The target is an AMP-binding enzyme from Pseudomonadaceae, possibly just one domain of it.

Target sequence: MRRIDGVQDAAVRLQGEGDEACLVGYVETRAEGAPGRVQIRRALHLSLPHYMIPSRIVLLESLPKTPSGKIDRKRLPEPA

Starting antibody Fv: VH: EVQLVESGAEVVKPGASVKMSCKASGYTSTNYNMHWIKQTPGQGLEWIGAIKIGNGDTSYTQKFKVKATLTSDKSSSTAYMQLSSLTSEDSAVYFCARDLPGLPGILAYWGQGTSVTVSS VL: DIVMTQSPASLTVSLGQRATISCRASKSLEIMGLNILHWYQQRPGQPPKLLIYLGSHLASGVPARFNGSGSGTDFTLNIHPVEEEDAATYYCQHFDDYTSTFGSGTKLEIK

The site spans strand residues Ala10 to Leu14, Cys22 and Leu23, the loop around Asp19, the stretch from Leu48 to Met52, and Arg73. Binder residues carry H: (heavy) or L: (light), numbered sequentially along each chain; target residues have no prefix.

All structures and binding outcomes here come from a predictive model, not from measurement. Each round modifies the incumbent, the best design so far, and its swaps are kept only if it improves on that design.

## Round 1

What does swapping L:Ile36 to Ala in CDR-L1 do?

Prediction: The score is essentially unchanged. Both side chains lie against Tyr51, so the extra bulk of isoleucine appears dispensable.

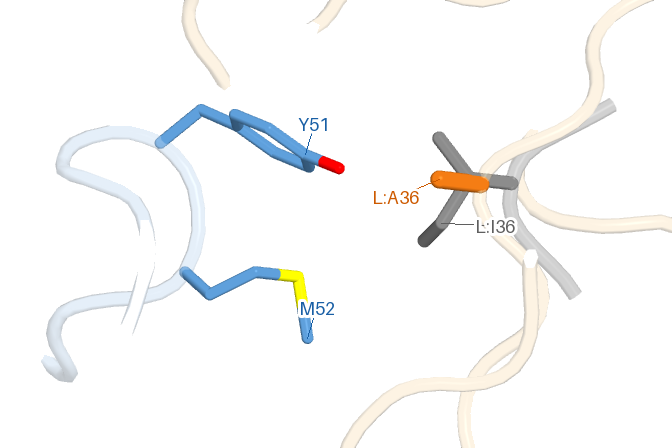
L:Ile36 to Ala near Tyr51 and Met52, with the old side chain gray, the new one orange and target residues blue. These views use one predicted model apiece and draw its polar contacts as dashes; the text counts only contacts that most of the models share.

## Round 2

How does H:Gly102 to Arg in CDR-H3 fare?

Prediction: The modelled interaction gets stronger, making this the incumbent. Glycine only grazes Ala21, Cys22 and Leu23. Arginine rests against Cys22, as does its neighbor H:Leu103 now, so a side chain here probably fills unused space.

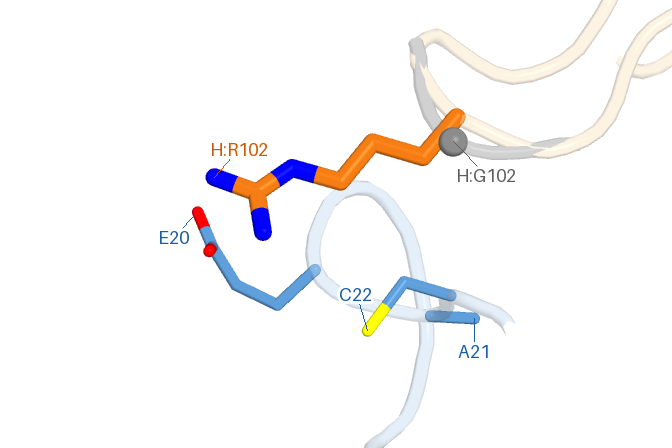
H:Gly102 to Arg beside Glu20, Ala21 and Cys22.

## Round 3

What follows from H:Leu100 to Tyr (CDR-H3), L:His57 to Trp (CDR-L2) and L:Asp97 to Met (CDR-L3)?

Prediction: The design is inferior by the score. The tyrosine reaches Gly18, and the tryptophan keeps the Leu14 contact. Methionine touches Pro49, His50 and Tyr51 but cannot reproduce aspartate's hydrogen bond to the His50 backbone. That loss may matter, as may H:Leu103 leaving Cys22.

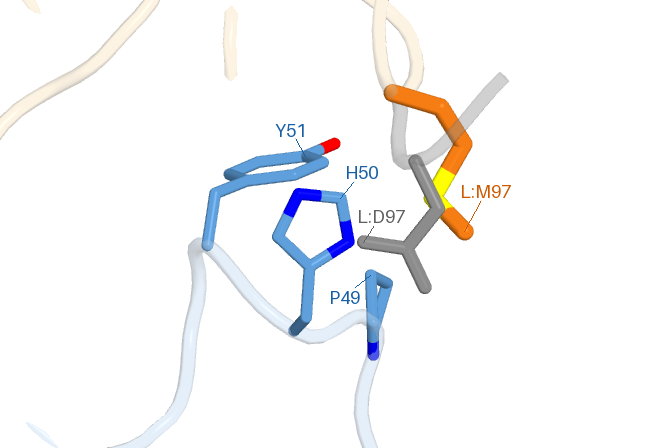
L:Asp97 to Met with Pro49, His50 and Tyr51.

## Round 4

Suppose H:Arg102 to Tyr joins two CDR-L1 swaps, L:Gly33 to Tyr and L:Leu34 to Asp. What happens?

Prediction: The predicted effect is negative. H:Tyr102 meets Glu20 and Cys22, while L:Tyr33 adds hydrogen bonds to Arg2, Asp9, Ala10 and Arg73. However, L:Asp34 trades nonpolar contact with Val12, Leu23 and Met52 for a salt bridge to Arg73, and H:Leu103 loses Leu14. Uncovering this hydrophobic surface plausibly outweighs the polar gains.

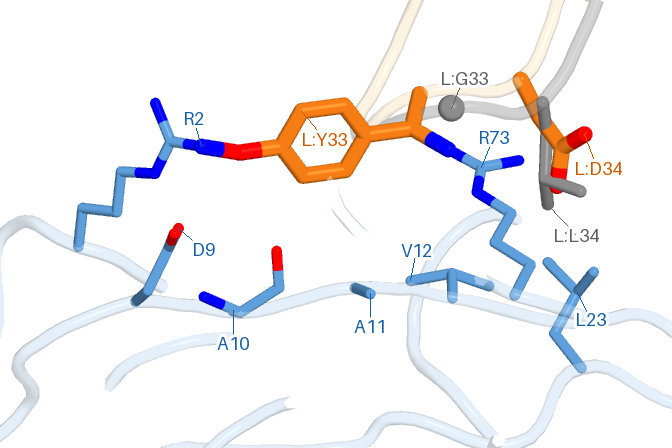
L:Gly33 to Tyr and L:Leu34 to Asp amid Asp9, Ala10, Val12, Leu23 and Arg73.

## Round 5

What about H:Arg102 to His alone?

Prediction: The two designs are about level, so arginine stays. Histidine keeps Cys22 and also touches Glu20, suggesting that this position does not depend on a full positive charge.

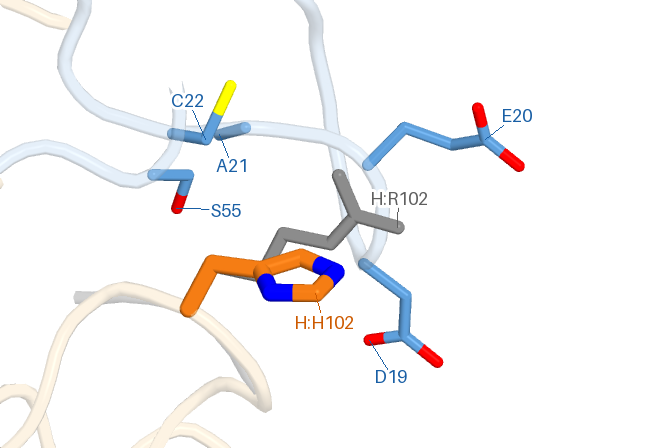
H:Arg102 to His near Glu20, Ala21 and Cys22.

## Round 6

How do H:Pro101 to Arg (CDR-H3), L:Ile31 to Gly (CDR-L1) and L:Asp97 to Asn combine?

Prediction: The net effect is neutral. Arginine adds a salt bridge to Glu20 and a backbone hydrogen bond to Asp19. Glycine gives up Pro49 and Met52, and asparagine loses the His50 bond. Gains and losses may cancel.

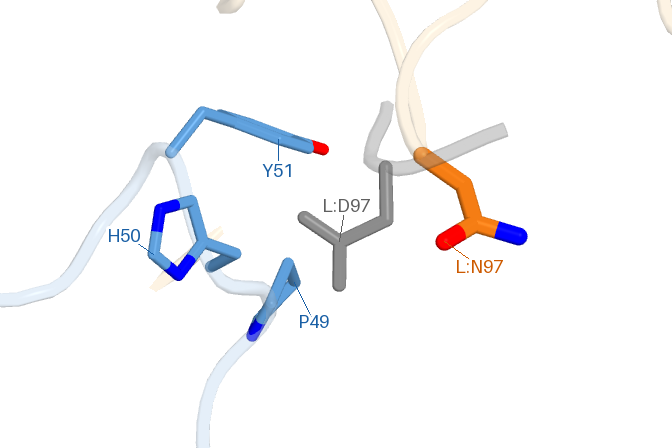
L:Asp97 to Asn beside Pro49, His50 and Tyr51.

## Round 7

Where do H:Leu103 to Asn (CDR-H3), L:Ile31 to Arg and L:Phe95 to Leu (CDR-L3) lead?

Prediction: The modelled interaction gets far weaker, and the antibody can no longer be placed reliably. In the incumbent, H:Leu103 covers Leu14, Ala21, Cys22 and Leu23, L:Ile31 meets Pro49 and Met52, and L:Phe95 meets Tyr51. Putting polar groups on these nonpolar surfaces is a likely cause, though no single swap can be blamed.

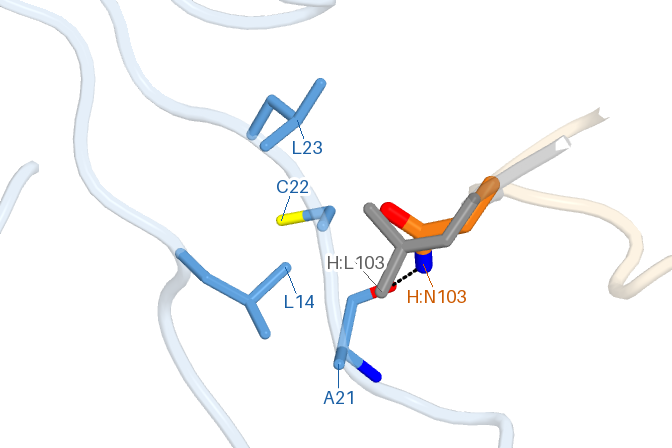
H:Leu103 to Asn with Leu14, Ala21, Cys22 and Leu23.

## Round 8

What comes of L:Met32 to Leu and L:Leu34 to Ile, both in CDR-L1?

Prediction: The score hardly moves. L:Leu32 keeps Val12 and Leu48, exchanging Ala10 for Met1. L:Ile34 holds Val12 but not Leu23 or Met52. Both positions stay hydrophobic, which may explain the tolerance.

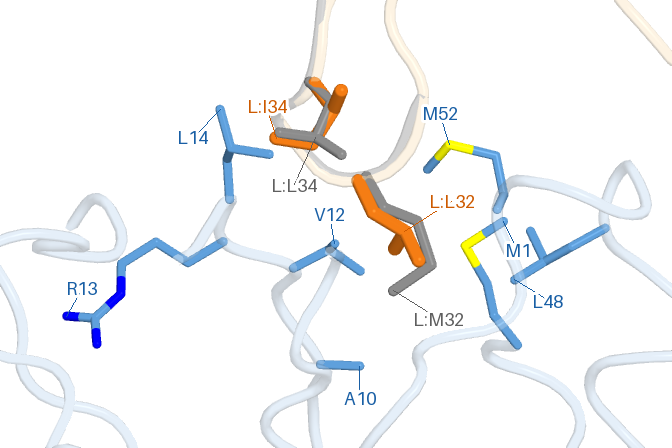
L:Met32 to Leu and L:Leu34 to Ile around Met1, Val12, Leu48 and Met52.

## Round 9

What happens with L:Ile31 to Phe, L:Phe95 to Leu and, also in CDR-L3, L:Asp96 to Pro?

Prediction: This variant is inferior by the score. L:Phe31 shifts from Pro49 to Leu48, while L:Met32 loses Leu48 and L:Leu34 loses Met52. Positions 95 and 96 both stop packing against Tyr51, although the backbone hydrogen bond from 95 survives. Looser coverage of this patch may be the cost.

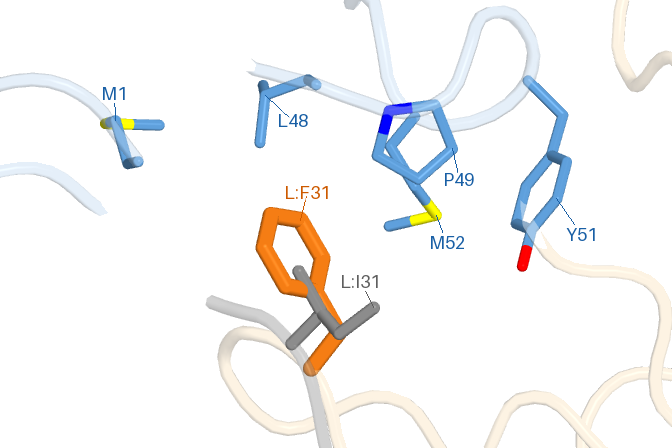
L:Ile31 to Phe near Leu48, Pro49 and Met52.

## Round 10

How does CDR-L1 respond to L:Met32 to Leu, L:Gly33 to Tyr and L:Ile36 to Ala together?

Prediction: The predicted effect is positive, and all three enter the incumbent. L:Leu32 adds Ala11 and forms a backbone-to-backbone hydrogen bond with Val12, as neighboring strands do. Where glycine merely brushed Arg73, L:Tyr33 hydrogen-bonds to it and to Asp9, and covers Ala10, Ala11 and Ile71. L:Ala36 retains Tyr51, and H:Arg98 gains a salt bridge to Asp19.

The tyrosine is a plausible contributor, though not isolated. Unlike in round 4, its neighbor L:Leu34 remains hydrophobic.

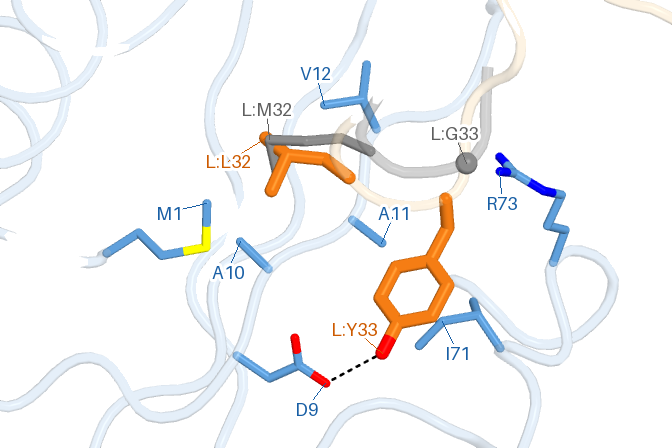
L:Met32 to Leu and L:Gly33 to Tyr along Asp9 to Val12, Ile71 and Arg73.

## Round 11

What is the effect of H:Tyr27 to Asn (CDR-H1), H:Arg102 to Leu and L:Tyr33 to Ile?

Prediction: The modelled interaction gets weaker. Position 27 loses only a marginal contact with Asp19. H:Leu102 keeps Cys22 but lacks the salt bridge arginine makes here with Glu20. L:Ile33 touches only Arg73, and the backbone bond from L:Leu32 to Val12 disappears, consistent with the tyrosine steadying this loop.

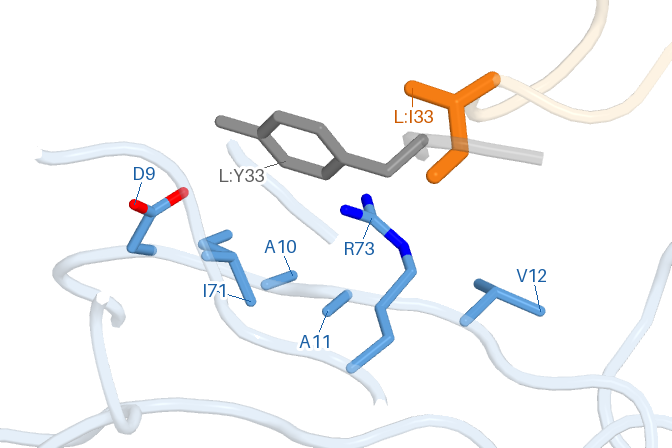
L:Tyr33 to Ile with Asp9, Ala10, Ala11, Ile71 and Arg73.

## Round 12

What does L:Ala59 to Asn in CDR-L2 bring?

Prediction: The score stays about the same. Neither residue makes lasting contact with the target, so the new amide has no evident partner there.

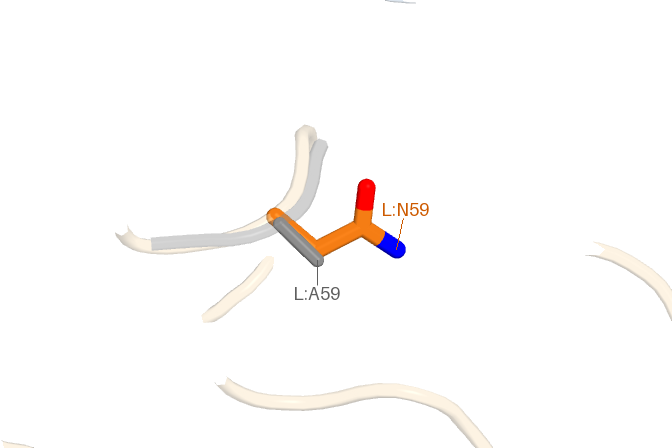
L:Ala59 to Asn, with no target residue close enough to draw.

## Round 13

How do L:Leu34 to Ile and L:Phe95 to Tyr compare with the incumbent?

Prediction: The pair is superior by the score and is carried forward. Isoleucine keeps Val12, Leu23 and Met52 and adds Arg13, a broader fit than in round 8, perhaps because the surrounding loop has changed. Either ring at 95 only skims Tyr51, while L:Asp97 now packs against it. The credit cannot be divided.

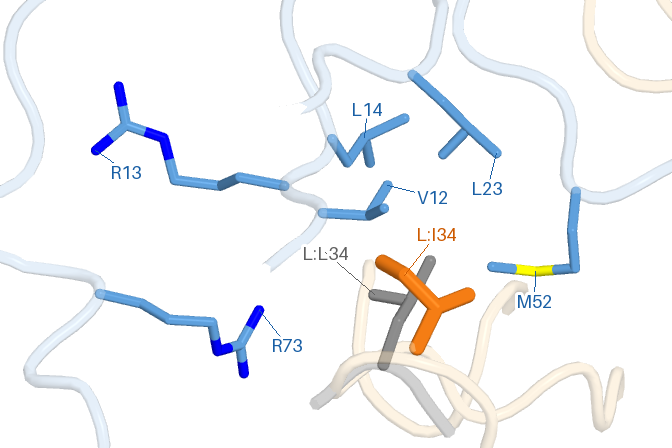
L:Leu34 to Ile among Val12, Arg13, Leu23 and Met52.

## Round 14

What results from H:Arg98 to Lys (CDR-H3) with L:Leu32 to Asp?

Prediction: The predicted effect is negative. Lysine keeps the charge but loses the Asp19 salt bridge, perhaps for lack of reach. Aspartate bonds to Arg73 and the Val12 backbone but abandons leucine's nonpolar contacts, and its two neighbors lose packing too. As in round 4, pairing with Arg73 appears a poor exchange for hydrophobic contact.

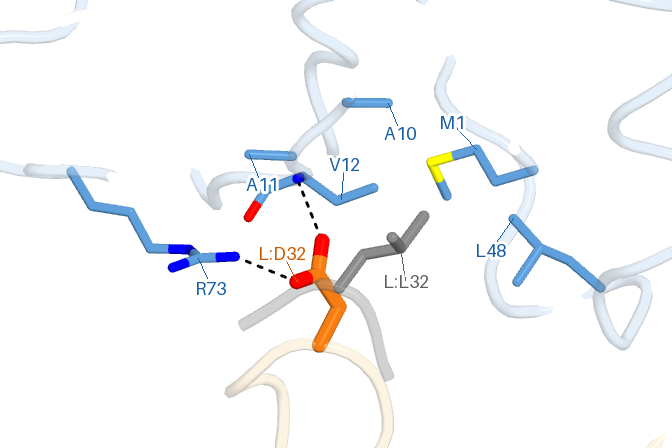
L:Leu32 to Asp near Ala10, Val12, Leu48 and Arg73.

## Round 15

How do H:Leu100 to Arg and H:Tyr109 to Arg, both in CDR-H3, work alongside L:Leu32 to Trp?

Prediction: The modelled interaction weakens. H:Arg100 reaches Gly18, but H:Arg109 forfeits tyrosine's hydrogen bond to Asp19. Tryptophan gains Ile4 and Leu44 and loses Leu48, while L:Ile34 loses Arg13 and Leu23. The large ring may displace the loop.

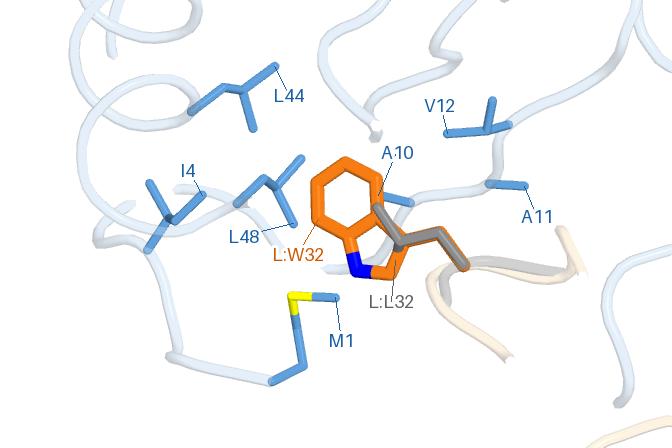
L:Leu32 to Trp among Met1, Ile4, Val12, Leu44 and Leu48.

## Round 16

What do L:Leu54 to Phe (CDR-L2), L:Tyr95 to Asp and L:Asp97 to Ser do?

Prediction: By the score, the design is inferior. Phenylalanine adds Leu23 to the Leu14 contact, and position 95 still only skims Tyr51. Serine retains the bond to the Tyr51 backbone but not to that of His50, and both it and H:Pro104 stop packing on Tyr51. A looser hold on this helix may be responsible.

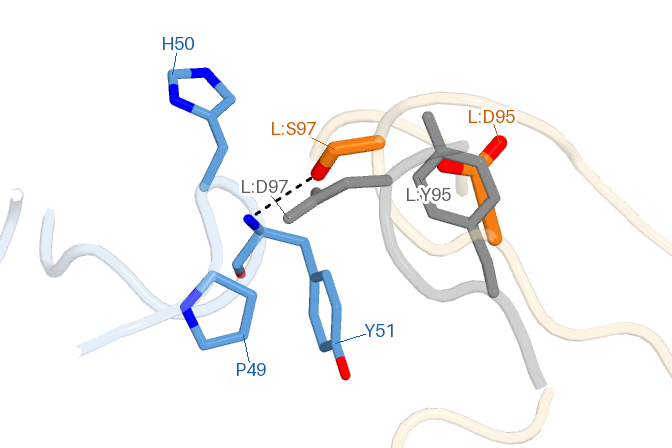
L:Asp97 to Ser and L:Tyr95 to Asp beside Pro49, His50 and Tyr51.

## What the predictions favor

The best design comes from round 13 and carries H:Arg102, L:Leu32, L:Tyr33, L:Ile34, L:Ala36 and L:Tyr95. It is far superior to the start by the score, with moderate confidence in its predicted interface.

Final sequence: VH: EVQLVESGAEVVKPGASVKMSCKASGYTSTNYNMHWIKQTPGQGLEWIGAIKIGNGDTSYTQKFKVKATLTSDKSSSTAYMQLSSLTSEDSAVYFCARDLPRLPGILAYWGQGTSVTVSS VL: DIVMTQSPASLTVSLGQRATISCRASKSLEILYINALHWYQQRPGQPPKLLIYLGSHLASGVPARFNGSGSGTDFTLNIHPVEEEDAATYYCQHYDDYTSTFGSGTKLEIK

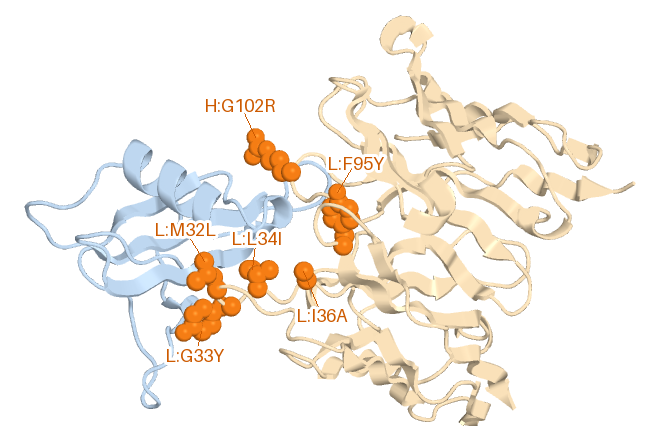
The final complex, with the target pale blue, the binder pale orange and side chains that differ from the start as orange spheres.

The predictions favor a hydrophobic center: H:Leu103 over Leu14 and Ala21 to Leu23, and medium aliphatic side chains at L:31, L:32 and L:34 covering Val12, Leu23, Leu48, Pro49 and Met52. Tyrosine suits L:33 beside Ala11, Ile71 and Arg73. At H:102, arginine or histidine reaches Cys22, while alanine suffices at L:36.

Around this center, the favored polar contacts are H:Arg98 and H:Tyr109 with Asp19, and L:Asp97 with the backbone of His50 and Tyr51.

The changes to avoid, all inferred from combined swaps, are aspartate at L:32 or L:34, a polar residue at H:103, bulky rings at L:31 or L:32, and anything that loosens contact with Tyr51.